Scientist: The target is a CSD domain-containing protein: MARMRGTVAYFSEAKGYGFIRPDDGSTQLYVDARSVESGGVFQTLADGERVEFDVTNGRKGPEAVNVTILLL

The starting nanobody, numbered sequentially along its chain, is: QVQLVESGGGLVQAGGSLRLSCAASGFTVDNADMAWFRRAPGKEREFVAAISRVGGRIYYADSVKGRFTISRDHAKNTVSLQMNSLRPEDTAVYYCAALLTYTDSSGRVYDEVYWGQGTRVTVSA

Modelled complex:
Amino acid sequence: MARMRGTVAYFSEAKGYGFIRPDDGSTQLYVDARSVESGGVFQTLADGERVEFDVTNGRKGPEAVNVTILLL
Amino acid sequence: QVQLVESGGGLVQAGGSLRLSCAASGFTVDNADMAWFRRAPGKEREFVAAISRVGGRIYYADSVKGRFTISRDHAKNTVSLQMNSLRPEDTAVYYCAALLTYTDSSGRVYDEVYWGQGTRVTVSA
């Protein structure tokens, strides 16, 4: 199954989390900094970045995991 | 019409330097994610460096970190790769890539990746 794509709506390096706006128009998804895969370079995102990710159902609802910056 | 044209490749001895340039047309480099990839003979294309449309954030592959520097020039609409301390294993065809994101009239979002023709870098021992 193809991974989902979206745009980072908000990400705080200081707080260690953010939200992704999925391309399909669904509700923004929580993303934890620990779920960002950057090829070992960075575990961070910036507002407006294009990403690819999986969705999992956590205790607090759906969240984005295995998040990669699209061109990388 | 989107087009990317690389230049600056050539033959250089180990320890030397080269500066690659990627001239973009049909879009503004600040509005795209821009990257360099390379392909060595018999190997798959690998990521080298990227500069994001978002605040100019920069990413490097571990193998080039500290030796290569990516930059972009808004006035010339170019992206450059300064390659220092070159090694024989850096020998490859280097490609410029751009990721552009479009939204159609129905609100559907899609990404397109554009590639240049490549420029050959050969690093002799």
């Amino acid at each position: 199954m193809a991974r989902m794509r979206g745009t980072v709506a908000y990400f705080s390096e200081a707080k260690g989390y953010g939200f992704i706006r999925p391309d399909d128009g669904s509700t923004q998804l929580y993303v934890d900094a620990r779920s960002v895969e950057s090829g070992g370079v960075f575990q961070t995102l910036a507002d407006g970045e294009r990403v690819e990710f999986d969705v999992t159902n956590g205790r607090k609802g759906p969240e984005a995991v295995n998040v990669t910056i699209l061109l990388l | 019409q989107v087009q990317l044209v690389e230049s600056g490749g050539g033959l250089v001895q180990a320890g030397g330097s080269l500066r690659l340039s990627c001239a973009a047309s049909g879009f503004t480099v600040d509005n795209a994610d821009m990257a360099w990839f390379r392909r060595a003979p018999g190997k798959e294309r690998e990521f080298v460096a990227a500069i994001s449309r978002v605040g100019g954030r920069i990413y490097y592959a571990d193998s080039v970190k500290g030796r290569f520097t990516i930059s972009r020039d808004h006035a010339k609409n170019t992206v450059s790769l300064q390659m220092n301390s070159l090694r024989p294993e850096d020998t490859a065809v280097y490609y410029c890539a751009a990721l552009l994101t479009y939204t159609d009239s129905s609100g559907r979002v899609y990404d397109e990746v554009y590639w240049g023709q490549g420029t050959r870098v050969t690093v002799s021992a």

Colleague: All structures and outcomes here come from predictions of the interface, not from measurements.

Scientist: What happens with R to H at position 57, L to Y at 99 and V to H at 109 in the binder?

Colleague: R57 forms salt bridges with target E13 and E49, L99 rests against target L70 and L71, and V109 touches target D23. Predicted affinity is far lower. No reliable pose emerges, and the three effects cannot be separated.

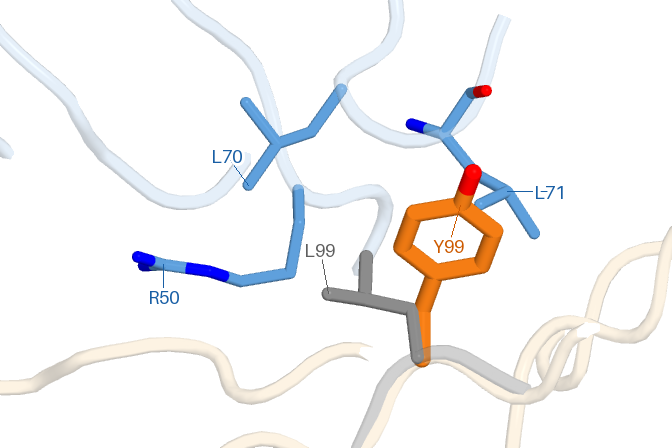
L to Y at position 99 is overlaid on the earlier pose, with the old side chain gray, the new one orange, and target R50, L70 and L71 blue. Throughout, dashed lines are the polar contacts of just the one model drawn; the discussion ignores those that don't recur across predictions.

Scientist: What about A to W at position 35 and R to K at 57?

Colleague: A35 touches target L71, while R57 pairs with the target's glutamates. This candidate is predicted to destabilize the complex severely, leaving its placement uncertain. Tryptophan may be too bulky, or lysine may keep the charge without matching arginine's reach.

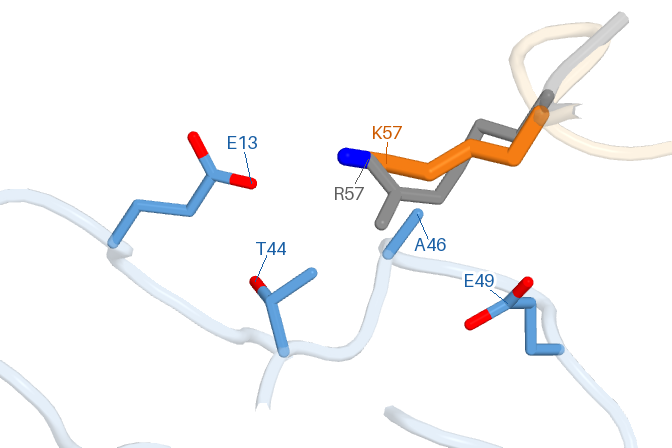
R to K at position 57 is overlaid on the earlier pose near target E13, T44, A46 and E49.

Scientist: And R to H at position 53, T to Y at 103 and V to I at 109?

Colleague: R53 grazes target R50, T103 has no lasting contact, and V109 meets target D23. Predicted binding is essentially unchanged, so the starting design stays. H53 brushes target G48, Y103 remains unengaged, and I109 keeps the D23 contact, suggesting little is gained or lost.

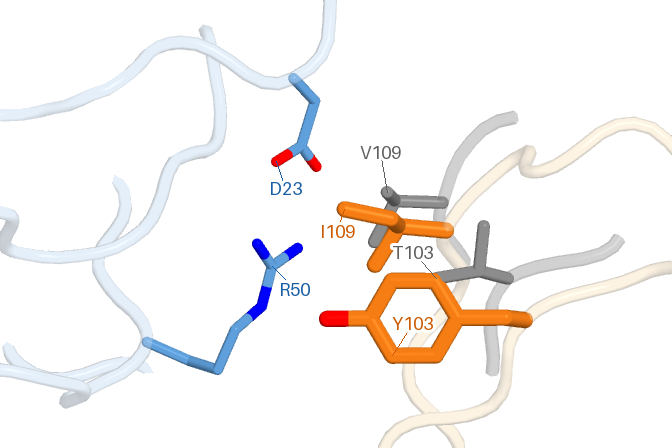
V to I at position 109 and T to Y at 103 appear with target D23 and R50.

Scientist: How about A to G at position 35 and A to L at 50?

Colleague: A35 lies against target L71, and A50 just reaches target L72. The modelled interaction is about as strong, and neither substitution is kept. L50 contacts target I69 and L71, and new hydrogen bonds form nearby. However, G35 scarcely reaches L71 and binder Y59 loses target L72, so the changes may cancel.

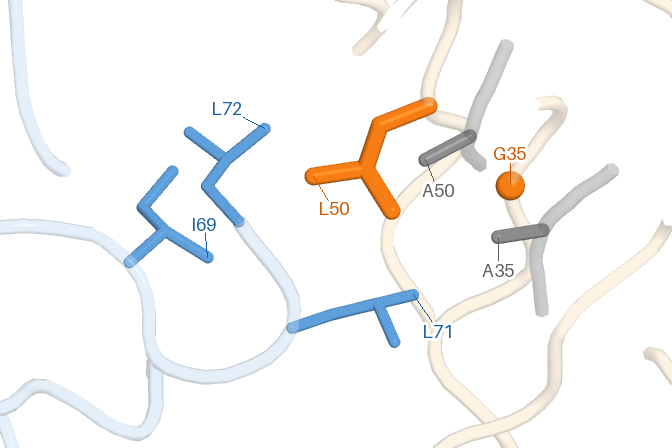
A to L at position 50 and A to G at 35 appear with target I69, L71 and L72.

Scientist: What follows from D to E at position 33, R to N at 57 and Y to M at 59?

Colleague: D33 touches target L71, R57 supplies salt bridges, and Y59 hydrogen-bonds to target E49 while contacting I69 and L72. The modelled interface deteriorates, with no dependable pose. Losing arginine's charge and tyrosine's hydroxyl could leave E49 poorly partnered.

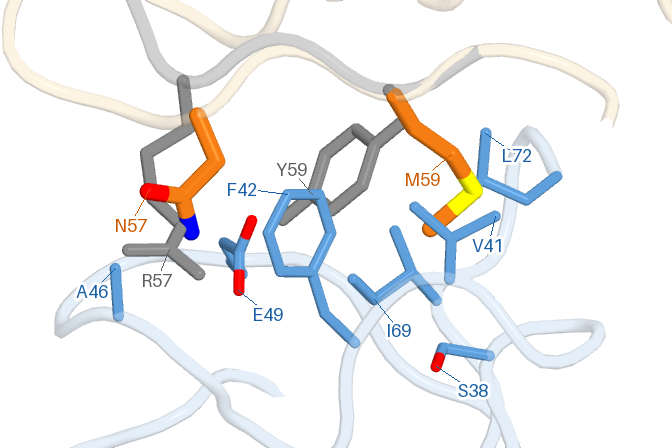
Y to M at position 59 and R to N at 57 are overlaid on the earlier pose near target A46, E49, I69 and L72.

Scientist: And T to D at position 101 with D to Y at 111?

Colleague: In CDR3, T101 touches target R50, and D111 forms salt bridges with target R5 and R50. Predicted binding is greatly reduced. The pose is uncertain, but an acid at 101 apparently cannot replace the one at 111.

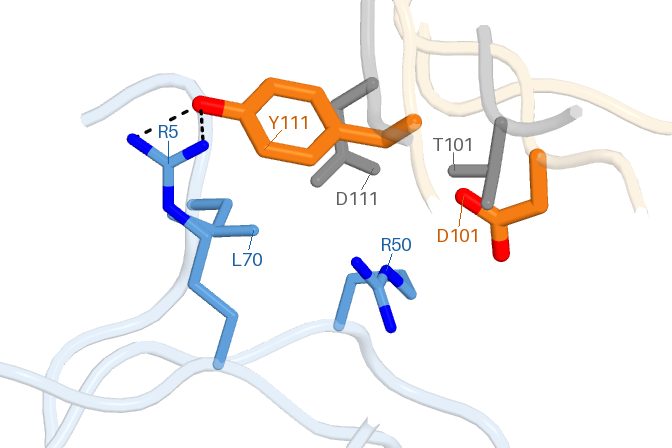
D to Y at position 111 and T to D at 101 appear with target R5, R50 and L70.

Scientist: What about S to T at position 52, R to K at 53 and Y to R at 59?

Colleague: In CDR2, S52 and R53 lightly touch target E49 and R50 respectively, while Y59 engages target E49, I69 and L72. The modelled interaction gets weaker, without a settled pose. Arginine may suit that partly hydrophobic surface poorly, though its effect is not isolated.

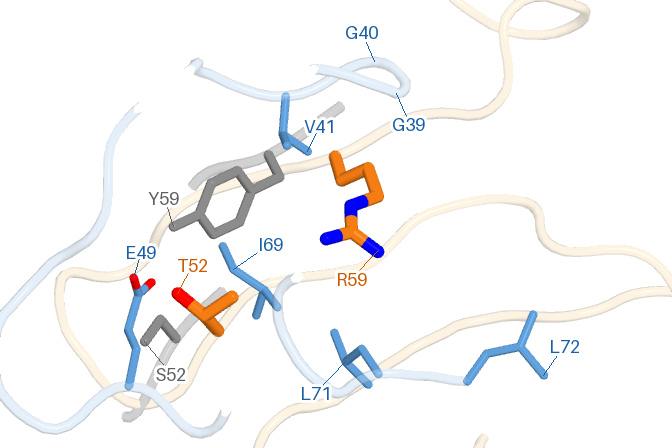
Y to R at position 59 and S to T at 52 appear with target E49, I69, L71 and L72.

Scientist: How does L to Y at position 99 fare with D to E at 111?

Colleague: L99 contacts target L70 and L71, and D111 pairs with the target's arginines. Predicted affinity is much lower, and no clear arrangement emerges. Glutamate preserves the charge, so its extra length, tyrosine's bulk, or both may be responsible.

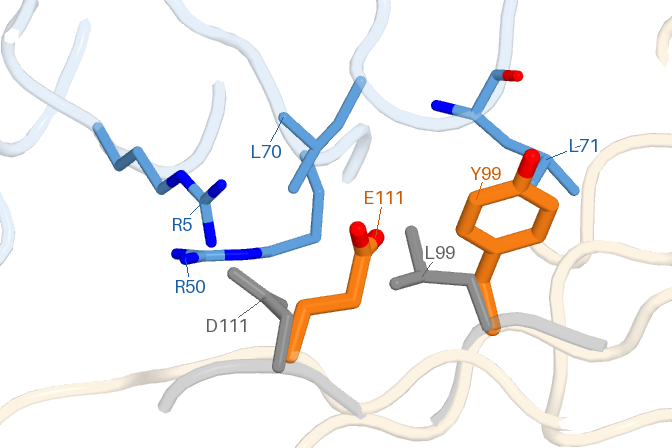
D to E at position 111 and L to Y at 99 are overlaid on the earlier pose near target R5, R50, L70 and L71.

Scientist: And D to N at position 33 with R to Y at 108?

Colleague: D33, in CDR1, touches target L71, while R108 has no steady partner. The pair is predicted to stabilize the complex, making this the best design so far. N33 hydrogen-bonds to the backbone of target L70 and L71, while Y108 stays unengaged. Unlike aspartate, asparagine can donate hydrogen bonds, a plausible explanation, although neither substitution is tested alone.

The pose also shifts. Binder A35 and F37 now meet target L72, binder R53 bonds to the backbone of target G48, and binder R57 loses target E13.

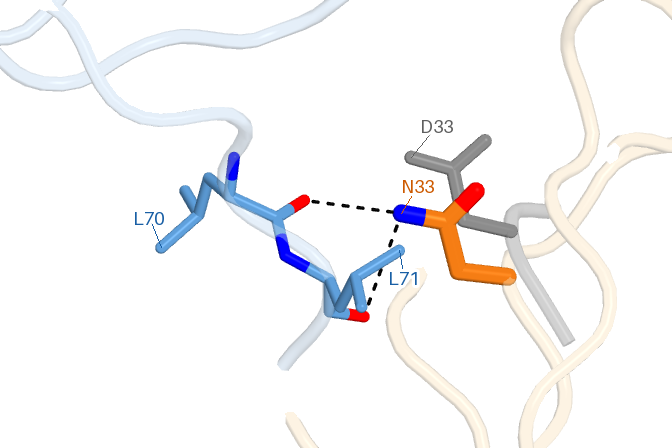
D to N at position 33 appears with target L70 and L71.

Scientist: From that design, what do V to Y at position 109 and V to I at 113 do?

Colleague: V109 touches target D23, and V113 touches target L72. Predicted binding is reduced. Y109 meets target T7 instead, I113 only grazes L72, and binder W115 loses L72. The larger side chains may disturb the fit around that terminal leucine.

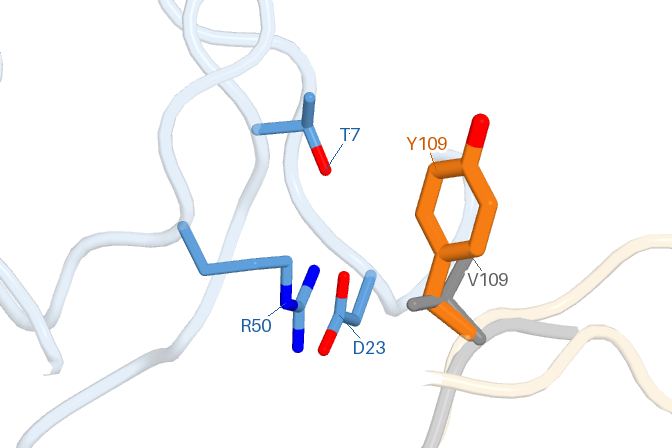
V to Y at position 109 appears with target T7, D23 and R50.

Scientist: What about Y to T at position 59 and D to Q at 111?

Colleague: Y59 now rests on target L71, while D111 still bridges target R5 and R50. The modelled interface deteriorates sharply, leaving no trustworthy pose. Neutral glutamine cannot form salt bridges, and threonine offers less hydrophobic surface; either could matter.

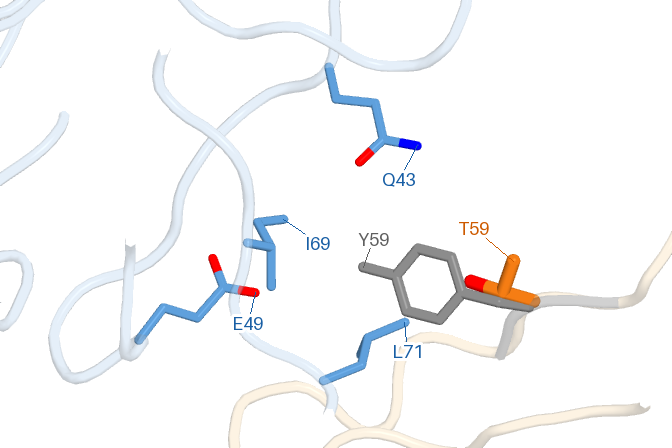
Y to T at position 59 is overlaid on the earlier pose near target Q43, E49, I69 and L71.

Scientist: And Y to F at position 59 with D to Y at 111?

Colleague: The same contacts with target L71, R5 and R50 are involved. The modelled interaction gets far weaker, and the placement is unresolved. Since phenylalanine retains the ring, losing the acid is the likelier cause.

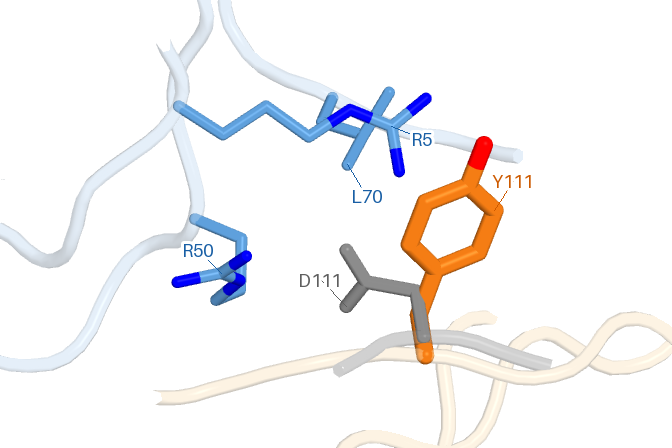
D to Y at position 111 is overlaid on the earlier pose near target R5, R50 and L70.

Scientist: How about N to L at position 33 and A to L at 97?

Colleague: N33 bonds to the backbone of target L70 and L71, and A97 touches target L72. Predicted affinity is lower. L33 only brushes target I69, L97 meets L71, and binder R57 switches its salt bridge from target E49 to E13. Lost hydrogen bonds and added bulk may displace the target's tail.

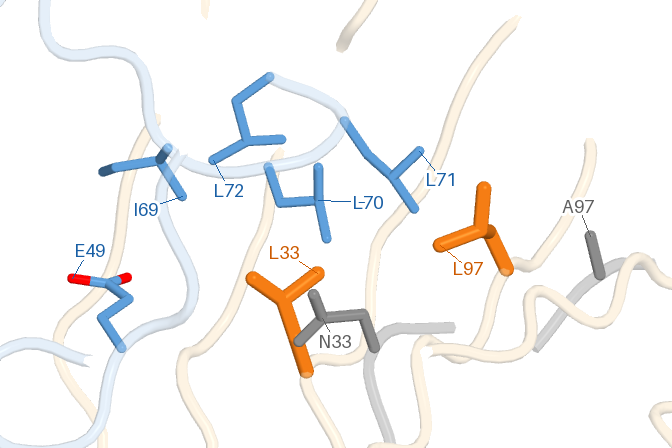
N to L at position 33 and A to L at 97 appear with target E49 and I69 through L72.

Scientist: What happens with R to S at position 53, L to M at 99 and V to I at 109?

Colleague: R53 bonds to target G48's backbone, L99 contacts target L70 through L72, and V109 touches target D23. Predicted affinity holds roughly steady, and none is retained. S53 loses its contact, M99 adds target R50, and I109 keeps D23. The gain may offset the loss.

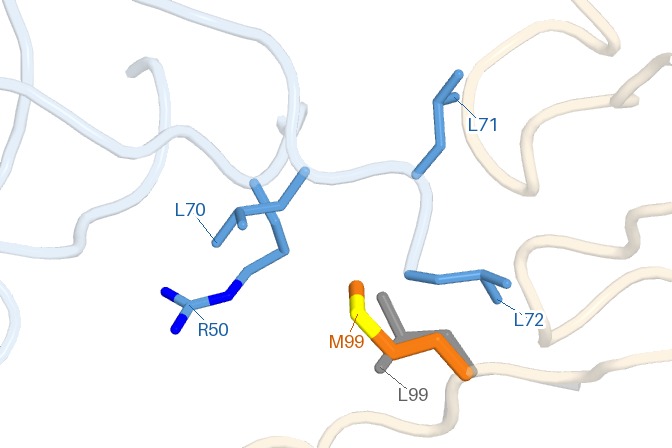
L to M at position 99 appears with target R50, L70, L71 and L72.

Scientist: And S to T at position 52 with L to M at 99?

Colleague: S52 grazes target E49 and L71, while L99 lies against the target's terminal leucines. The modelled interface improves, and both substitutions carry forward. T52 brushes target I69 and L71, and M99 settles against target L72. Binder F47 and A50 gain contact with L71, and binder R57 with I69. The benefit may come from this surrounding packing. Both substitutions appear in earlier candidates without a gain, so context seems to matter.

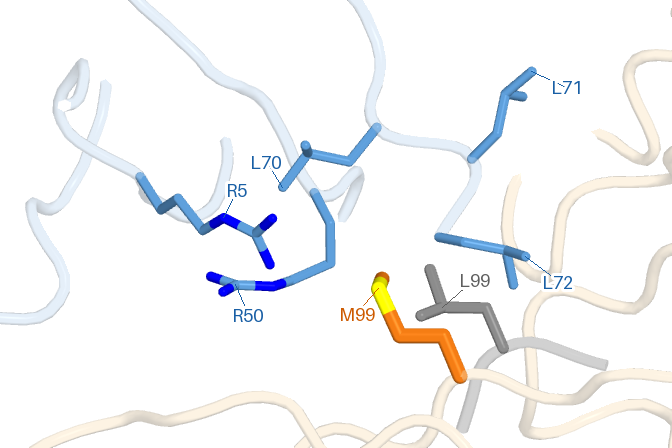
L to M at position 99 appears with target R5, R50 and L70 through L72.

Scientist: What about A to V at position 97, V to I at 109 and D to A at 111?

Colleague: A97 touches target L72, V109 shares a backbone hydrogen bond with target D23, and D111 pairs with target R5 and R50. This candidate is predicted to destabilize the complex greatly, with no reliable pose. Isoleucine at 109 seems tolerated elsewhere, pointing to the lost charge or crowding at 97.

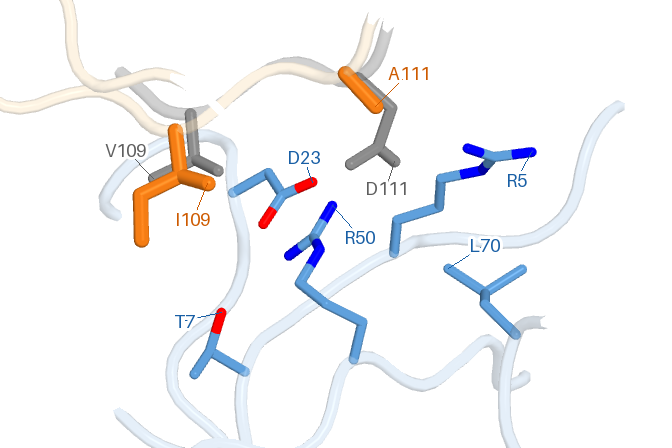
V to I at position 109 and D to A at 111 are overlaid on the earlier pose near target R5, D23 and R50.

Scientist: And T to S at position 28, D to S at 30 and G to L at 55?

Colleague: None of the original residues touches the target consistently. Predicted binding is improved, and all three substitutions are kept. The serines remain unengaged, while L55 reaches target A46. That added hydrophobic contact may help, though the serines could contribute indirectly.

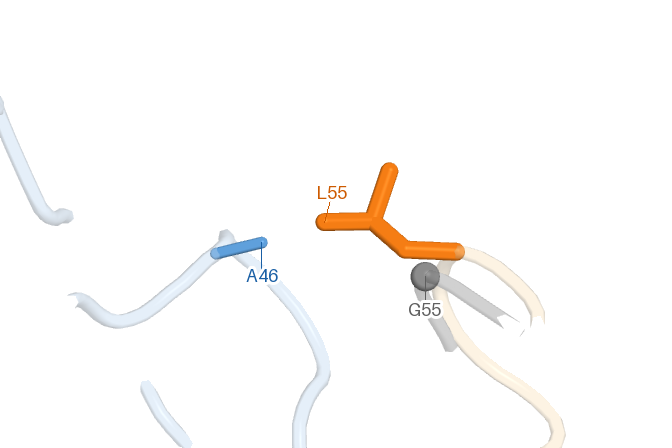
G to L at position 55 appears with target A46.

Scientist: Which design is best overall?

Colleague: That last candidate, with far higher predicted affinity than the start. It carries S28, S30, N33, T52, L55, M99 and Y108: QVQLVESGGGLVQAGGSLRLSCAASGFSVSNANMAWFRRAPGKEREFVAAITRVLGRIYYADSVKGRFTISRDHAKNTVSLQMNSLRPEDTAVYYCAAMLTYTDSSGYVYDEVYWGQGTRVTVSA

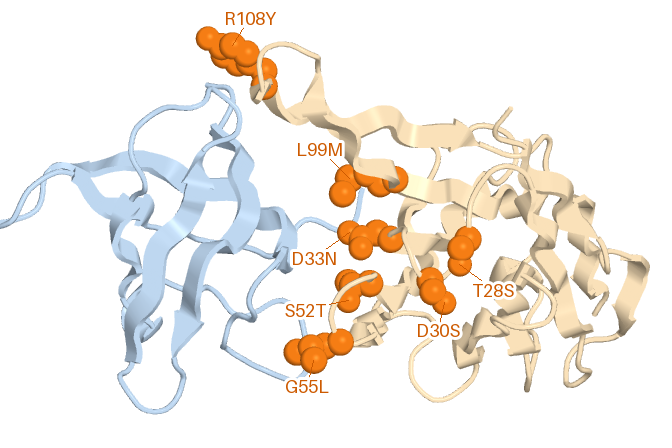
The final complex shows the target in pale blue and the binder in pale orange, with side chains differing from the start as orange spheres.

Scientist: What does this target want from a binder?

Colleague: The predictions favor a hydrophobic cradle for its tail: binder F47, A50 and Y59 around target L71, and binder A35, F37, A97, M99, V113 and W115 around target L72. Within it, an amide at binder position 33 bonds to the tail's backbone.

They also favor complementary charges, with binder D111 facing target R5 and R50, and binder R57 facing target E49. Aliphatic side chains suit binder positions 55 and 109, beside target A46 and D23.

Every candidate replacing binder R57, Y59 or D111 has lower predicted affinity, as does every one enlarging position 35 or 97 or placing an aromatic ring at 99 or 109. Those are the changes to avoid, bearing in mind that each comes paired with other substitutions.